The target is a ribosomal-protein-alanine acetyltransferase from Mogibacterium. The site where our nanobody sits consists mostly of two loops, along with a few strand residues and part of a helix.

The target sequence: MLDAVCNEASHVLVRTAEAEDLDAIYALDVATFAIPWSKDALHYDIVENDNSMVLAAEYDGEFAGYADIWTVLDEADLNSIAVSGEFRRRGIGKAVIMSMIRRLEAGGVYTINLEVRASNEPAIWLYKKCGFTECGVRPGYYLDNGEDALIMKRETGDYASE

The starting nanobody: EVQLVESGGGLVKPGGSLRLSCAASGRTLSTSLMAWFRQAPGKEREFVSAINSDGSTYYADSVKGRFTISRDNAKNSLYLQMNSLRAEDTAVYYCAAERYGSGRGTLRAIAYWGQGTLVTVSS

Folding the sequences together gives this model.
Amino acid sequence: MLDAVCNEASHVLVRTAEAEDLDAIYALDVATFAIPWSKDALHYDIVENDNSMVLAAEYDGEFAGYADIWTVLDEADLNSIAVSGEFRRRGIGKAVIMSMIRRLEAGGVYTINLEVRASNEPAIWLYKKCGFTECGVRPGYYLDNGEDALIMKRETGDYASE
Amino acid sequence: EVQLVESGGGLVKPGGSLRLSCAASGRTLSTSLMAWFRQAPGKEREFVSAINSDGSTYYADSVKGRFTISRDNAKNSLYLQMNSLRAEDTAVYYCAAERYGSGRGTLRAIAYWGQGTLVTVSS
């Protein structure tokens, strides 16, 4: 009998970031955001901040993205998420968001909040697919050009599983 | 404790100029993003301009070409040169700074606010 099942490895690995990831995370941050975070702020969140969770994403063993999350009590904020342009449209963004949700819910987080540029339709759609809903606007939120932010929220335990 | 104190506001005719200053104390802010916001009567506070620790500058579309932000790290101070002033520039202007060095450049990162200085542009 031929073996009809192949055990395929996942292309995307999402893991806790380590100090060794700092240079790659910072380079991606500078390439992605109009106002990048300082390297010191990223370093603090990776290695010193007790209230942070920083995730690194790999695609076939190569660094492909990151997320930075802060948690206070039963609430969390997704501060930033980025996927390398080289690796876009391979499900990495969704994989990072879903890994974040699983880890936070396991840690007792009830609510996850984020801000997103009102013009960033692809990100807004991805967040909606991950169970986030729009709940407000912060006028002039982004300091590079004064663009408004949409506030989106996901609550745990109140949503029916699909 | 960080304190931000604005000065330089006043009454000016349309087309005129003003220079706002913001003196920071309590902590050196040379590694922090600093910004100007304004709030017109009956409106929400809005972004005007920001300057990052690396000297990069950012402006709201409504003020580009007319306003110039600058900083003097030796004096721990922030400035806003406002030229070609218009009636819609009438507002209380606020100095602002991030708590954690150069952050993402968002309102959430702003930890320190000044008391504001009034700018009135009127005939």

All structures and binding effects here are computed, not measured. Residues are numbered sequentially along each chain, with no antibody scheme. Each trial mutates the template, meaning the best nanobody so far.

## Trial 1: Y59W+S102G

In CDR2, Y59 grazes target D144, while in CDR3, S102 shares a backbone hydrogen bond with target S38. What does Y59W+S102G do?

The predicted effect is about neutral, so the template stays. W59 finds no lasting contact, and G102 only brushes target W37. Neither original side chain seems essential here, though the mutations could offset each other.

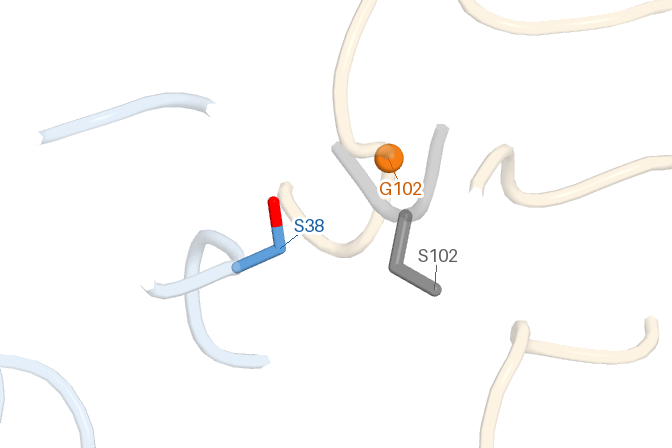
S102G beside target S38, with the old side chain in gray, the new in orange and target residues in blue. Only one of the repeated predictions is pictured each time, with dashes for its possible hydrogen bonds; the text counts only contacts that most of the models share.

## Trial 2: R104G

R104 in CDR3 forms a salt bridge with target D29, rests against target F33 and W37, and hydrogen-bonds to target Y66 and S80. What happens when R104G removes the side chain?

The predicted effect is negative. The nanobody can no longer be placed reliably, suggesting that this template relies on the arginine's contacts.

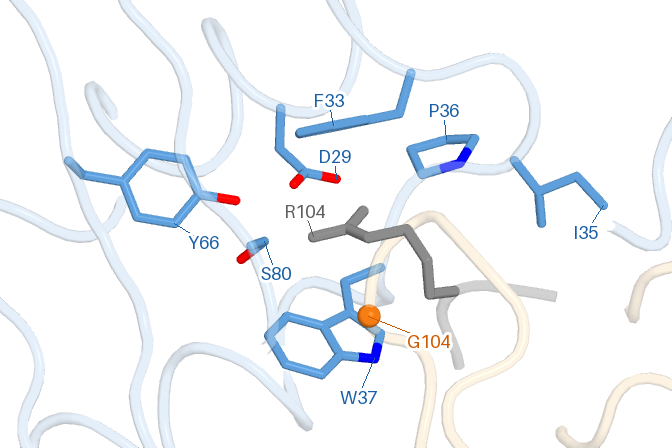
R104G overlaid on the earlier pose, near target D29, F33, W37, Y66 and S80.

## Trial 3: R108K

R108 in CDR3 pairs with the target's acidic D77 and E115, hydrogen-bonds to its N79 and leans on its Y141. How does R108K compare?

It has a positive predicted effect and joins the template. K108 keeps both salt bridges and the Y141 contact but loses the hydrogen bond. Lysine's smaller charged tip may fit this acidic patch more easily.

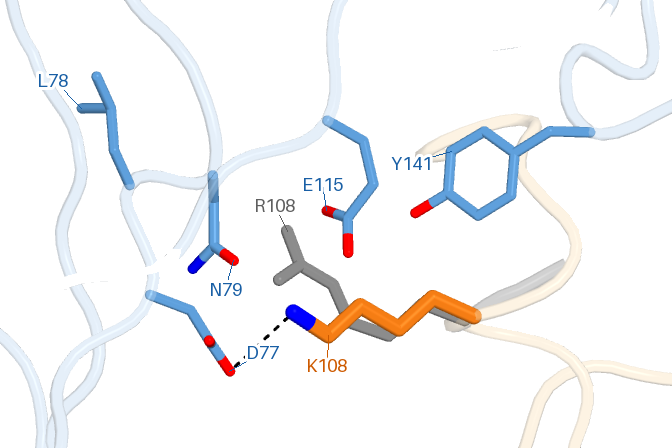
R108K among target D77, N79, E115 and Y141.

## Trial 4: G101H

The backbone of G101 in CDR3 hydrogen-bonds to target S38. What comes of adding a ring with G101H?

Here the predicted effect is negative, and the model finds no dependable placement. The loop may need glycine's small size or backbone freedom.

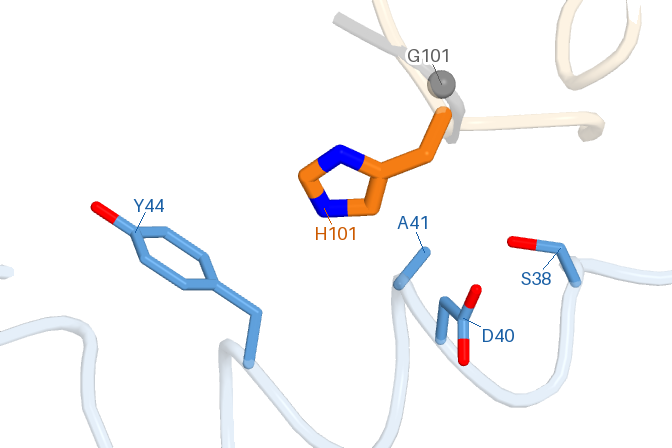
G101H near target S38, D40, A41 and Y44.

## Trial 5: Y58F

Y58 in CDR2 lies against target A34, I35 and D144 and hydrogen-bonds to the A34 backbone. Does deleting its hydroxyl with Y58F matter?

The predicted effect is roughly neutral, and tyrosine stays. F58 still touches target I35 and D144, so the ring probably matters more than the hydroxyl. Elsewhere, binder S102 loses a hydrogen bond to target W37, and binder L107 loses contact with target L143.

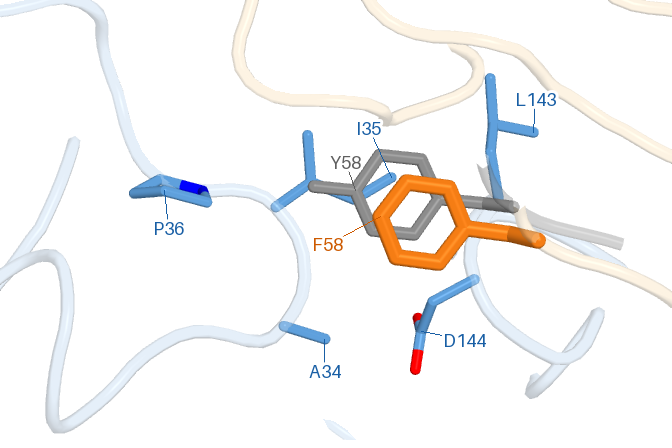
Y58F beside target A34, I35 and D144.

## Trial 6: L107R+K108N

L107 in CDR3 meets target Y141 and L143 and shares a backbone hydrogen bond with the former, while binder K108 pairs with target D77 and E115. How does L107R+K108N fare?

The predicted effect is strongly negative, with no reliable arrangement of the complex. Asparagine cannot form salt bridges, and arginine puts charge into a hydrophobic contact. Either could be responsible.

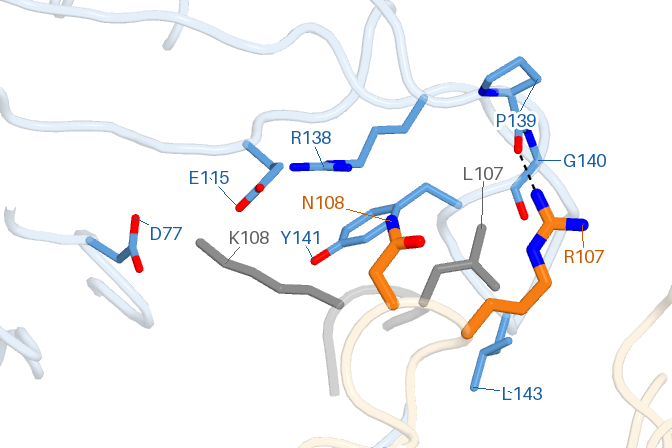
L107R+K108N near target D77, E115, Y141 and L143.

## Trial 7: R104G

In the template carrying K108, R104 touches target W37 and hydrogen-bonds to target S80. What does R104G do in this setting?

This time the predicted effect is positive, and the mutation is kept. G104 only skims target I35, P36 and W37, and binder S102 loses its hydrogen bond to target W37, so contacts don't explain the gain. The arginine was already doing less than in trial 2, perhaps making it cheaper to remove.

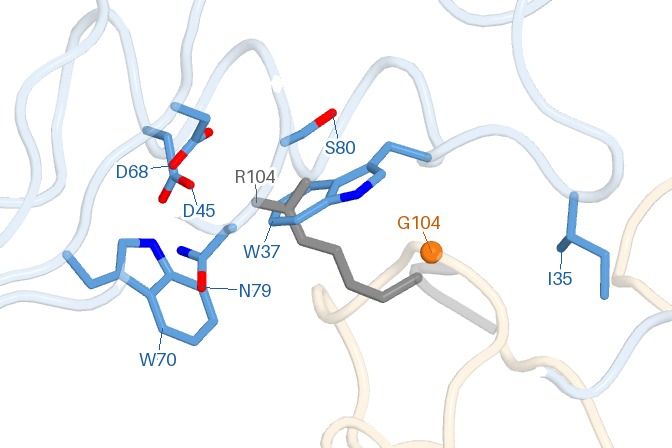
R104G with target I35, W37 and S80.

## Trial 8: S32Q+Y58F

S32 in CDR1 has no persistent target contact, while binder Y58 touches target I35 and D144 and hydrogen-bonds to target A34. What follows from S32Q+Y58F?

A large positive predicted effect brings both into the template. Q32 also lacks a stable contact, and F58 nestles against target A34, I35 and D144. The backbones of binder G101 and G104 gain hydrogen bonds to target S38 and P36 respectively, while binder K108 loses its salt bridge to target E115.

CDR3 may be seated better, but neither mutation can take the credit, since Y58F was tried alone only on an earlier template.

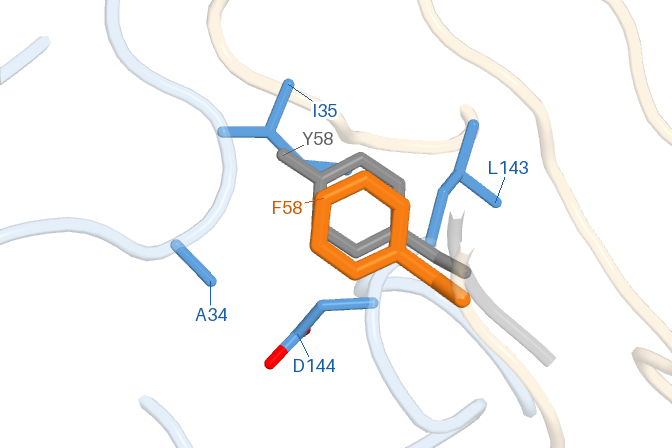
Y58F among target A34, I35, L143 and D144.

## Trial 9: L107R

Binder L107 holds target Y141 through packing and a backbone hydrogen bond. What does L107R do alone?

Its predicted effect is strongly negative, leaving the nanobody's position uncertain. Even with K108 intact, a long charged side chain seems a poor substitute for leucine against this aromatic ring.

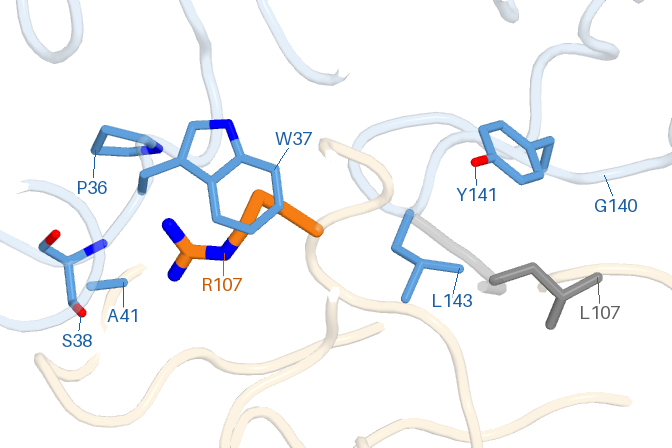
L107R overlaid on the earlier pose, with target W37, Y141 and L143.

## Trial 10: G101F

Binder G101 hydrogen-bonds through its backbone to target S38. How does G101F change things?

The predicted effect is negative. F101 reaches target A41 and Y44, but the S38 bond disappears, as do binder S102's contact with target W37 and binder G104's bond to target P36. As with histidine, bulk probably unsettles the loop.

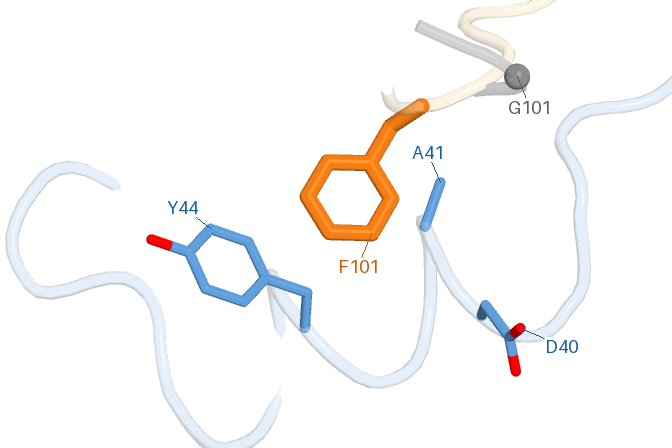
G101F beside target D40, A41 and Y44.

## Trial 11: F58H

Binder F58 rests on target A34, I35 and D144. What about a smaller, more polar ring, with F58H?

The swap has a negative predicted effect. H58 keeps target I35 and D144 but loses A34, and binder S102 slips off target W37. Histidine likely covers this partly hydrophobic surface less well.

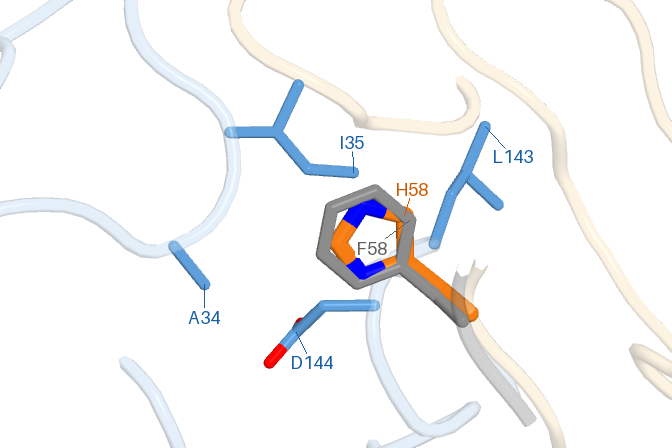
F58H near target A34, I35 and D144.

## Trial 12: T106Q+L107D

Binder T106 lies against target Y141 and Y142, and its neighbor L107 touches and hydrogen-bonds to target Y141. Where does T106Q+L107D lead?

The predicted effect is sharply negative, and no trustworthy placement emerges. Charge at position 107 is again a suspect, though the glutamine's share cannot be separated.

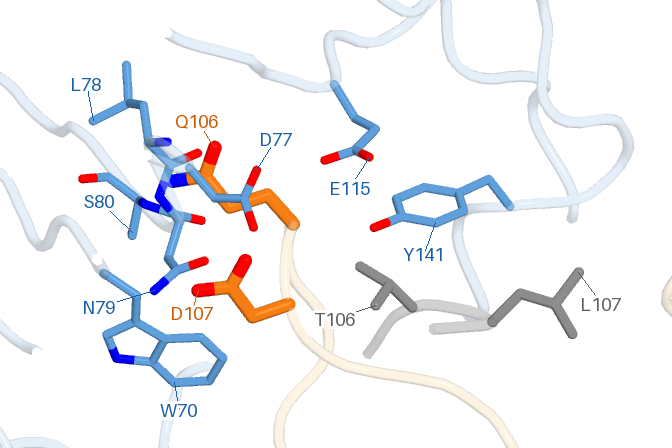
T106Q+L107D overlaid on the earlier pose, near target D77, E115 and Y141.

## Trial 13: G104R

Binder G104 shares a backbone hydrogen bond with target P36. What if G104R restores the original arginine?

The reversal has a large negative predicted effect. R104 regains contacts with target D29, F33, W37 and S80, but the P36 bond goes. So do binder G101's bond to target S38 and binder S102's packing against target W37. In this template, a closely seated loop appears to be worth more than arginine's reach.

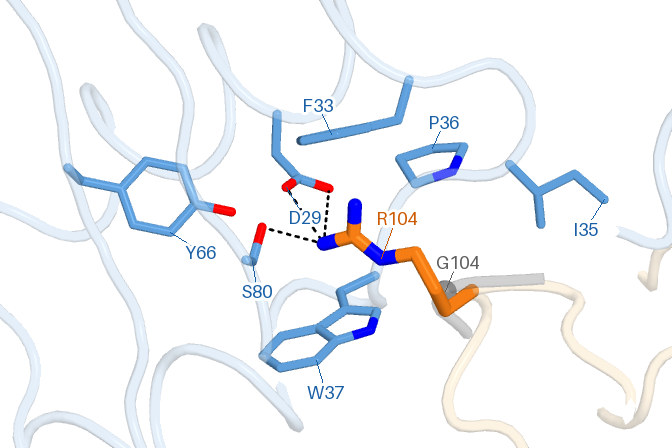
G104R among target D29, F33, P36, W37 and S80.

## Trial 14: G105Y

G105 in CDR3 pairs its backbone with that of target L143. What does G105Y bring?

The predicted effect is strongly negative, with the complex left poorly defined. Such a close backbone approach may leave no room for a ring.

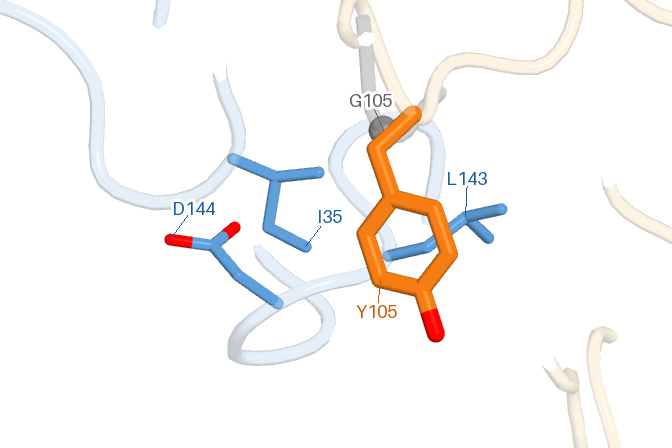
G105Y beside target I35, L143 and D144.

## Trial 15: F58K

Binder F58 covers target A34, I35 and the acidic D144. How does the basic side chain of F58K fare?

The predicted effect is heavily negative, and the nanobody has no convincing placement. Any attraction to the aspartate apparently cannot replace the ring's packing.

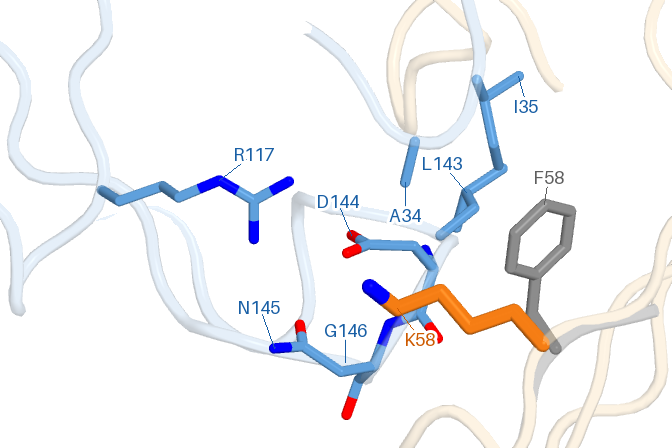
F58K overlaid on the earlier pose, near target A34, I35 and D144.

## Trial 16: F58V+Y59R

Binder F58 contacts target A34, I35 and D144, while binder Y59 lightly touches target D144 and N145. What results from F58V+Y59R?

Together they have a strongly negative predicted effect. V58 reaches only target I35, and R59 grazes target D144. Binder K108 regains target E115, but binder F47 loses target N145 and G146, and binder G104 loses its bond to target P36. Valine may be too short, though the arginine could also contribute.

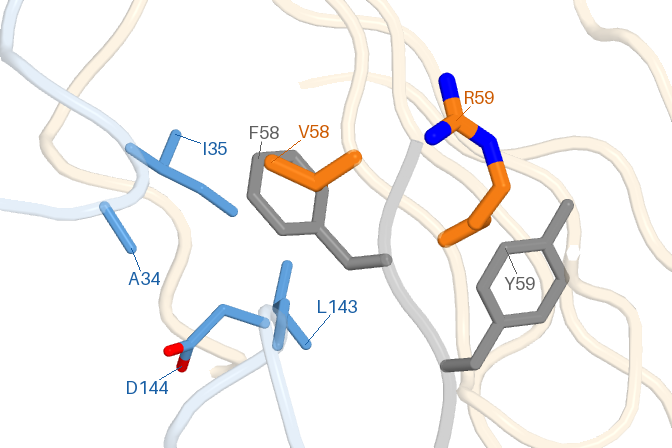
F58V+Y59R with target A34, I35, L143 and D144.

## What this target wants

The best design is the template from trial 8, S32Q+Y58F+R104G+R108K, whose predicted effect relative to the start is strongly positive. Its interface is modelled with confidence.

Its sequence: EVQLVESGGGLVKPGGSLRLSCAASGRTLSTQLMAWFRQAPGKEREFVSAINSDGSTFYADSVKGRFTISRDNAKNSLYLQMNSLRAEDTAVYYCAAERYGSGGGTLKAIAYWGQGTLVTVSS

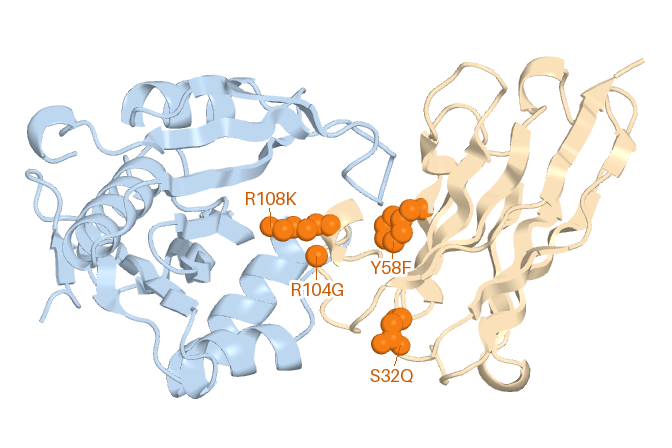
The whole final complex, with the target in pale blue, the binder in pale orange and side chains changed from the start as orange spheres.

The predictions favor a CDR3 that lays its backbone along both target loops. Binder G101 and S102 bond to target S38, while binder G104, G105 and L107 bond to target P36, L143 and Y141 respectively. Glycine is preferred at 101 and 105, and at 104 once K108 is present.

Among side chains, they favor hydrophobic leucine at 107 against target Y141, lysine at 108 beside target D77, and a phenyl ring at 58 over target A34, I35 and D144. Binder T106 meets target Y141 and Y142, binder L33 meets target I35, and binder F37, F47 and I110 surround target L143, though no trial isolates these contacts.

The changes to avoid, by these predictions, are bulk at those glycines, charge at 107, and smaller or charged replacements for the ring at 58.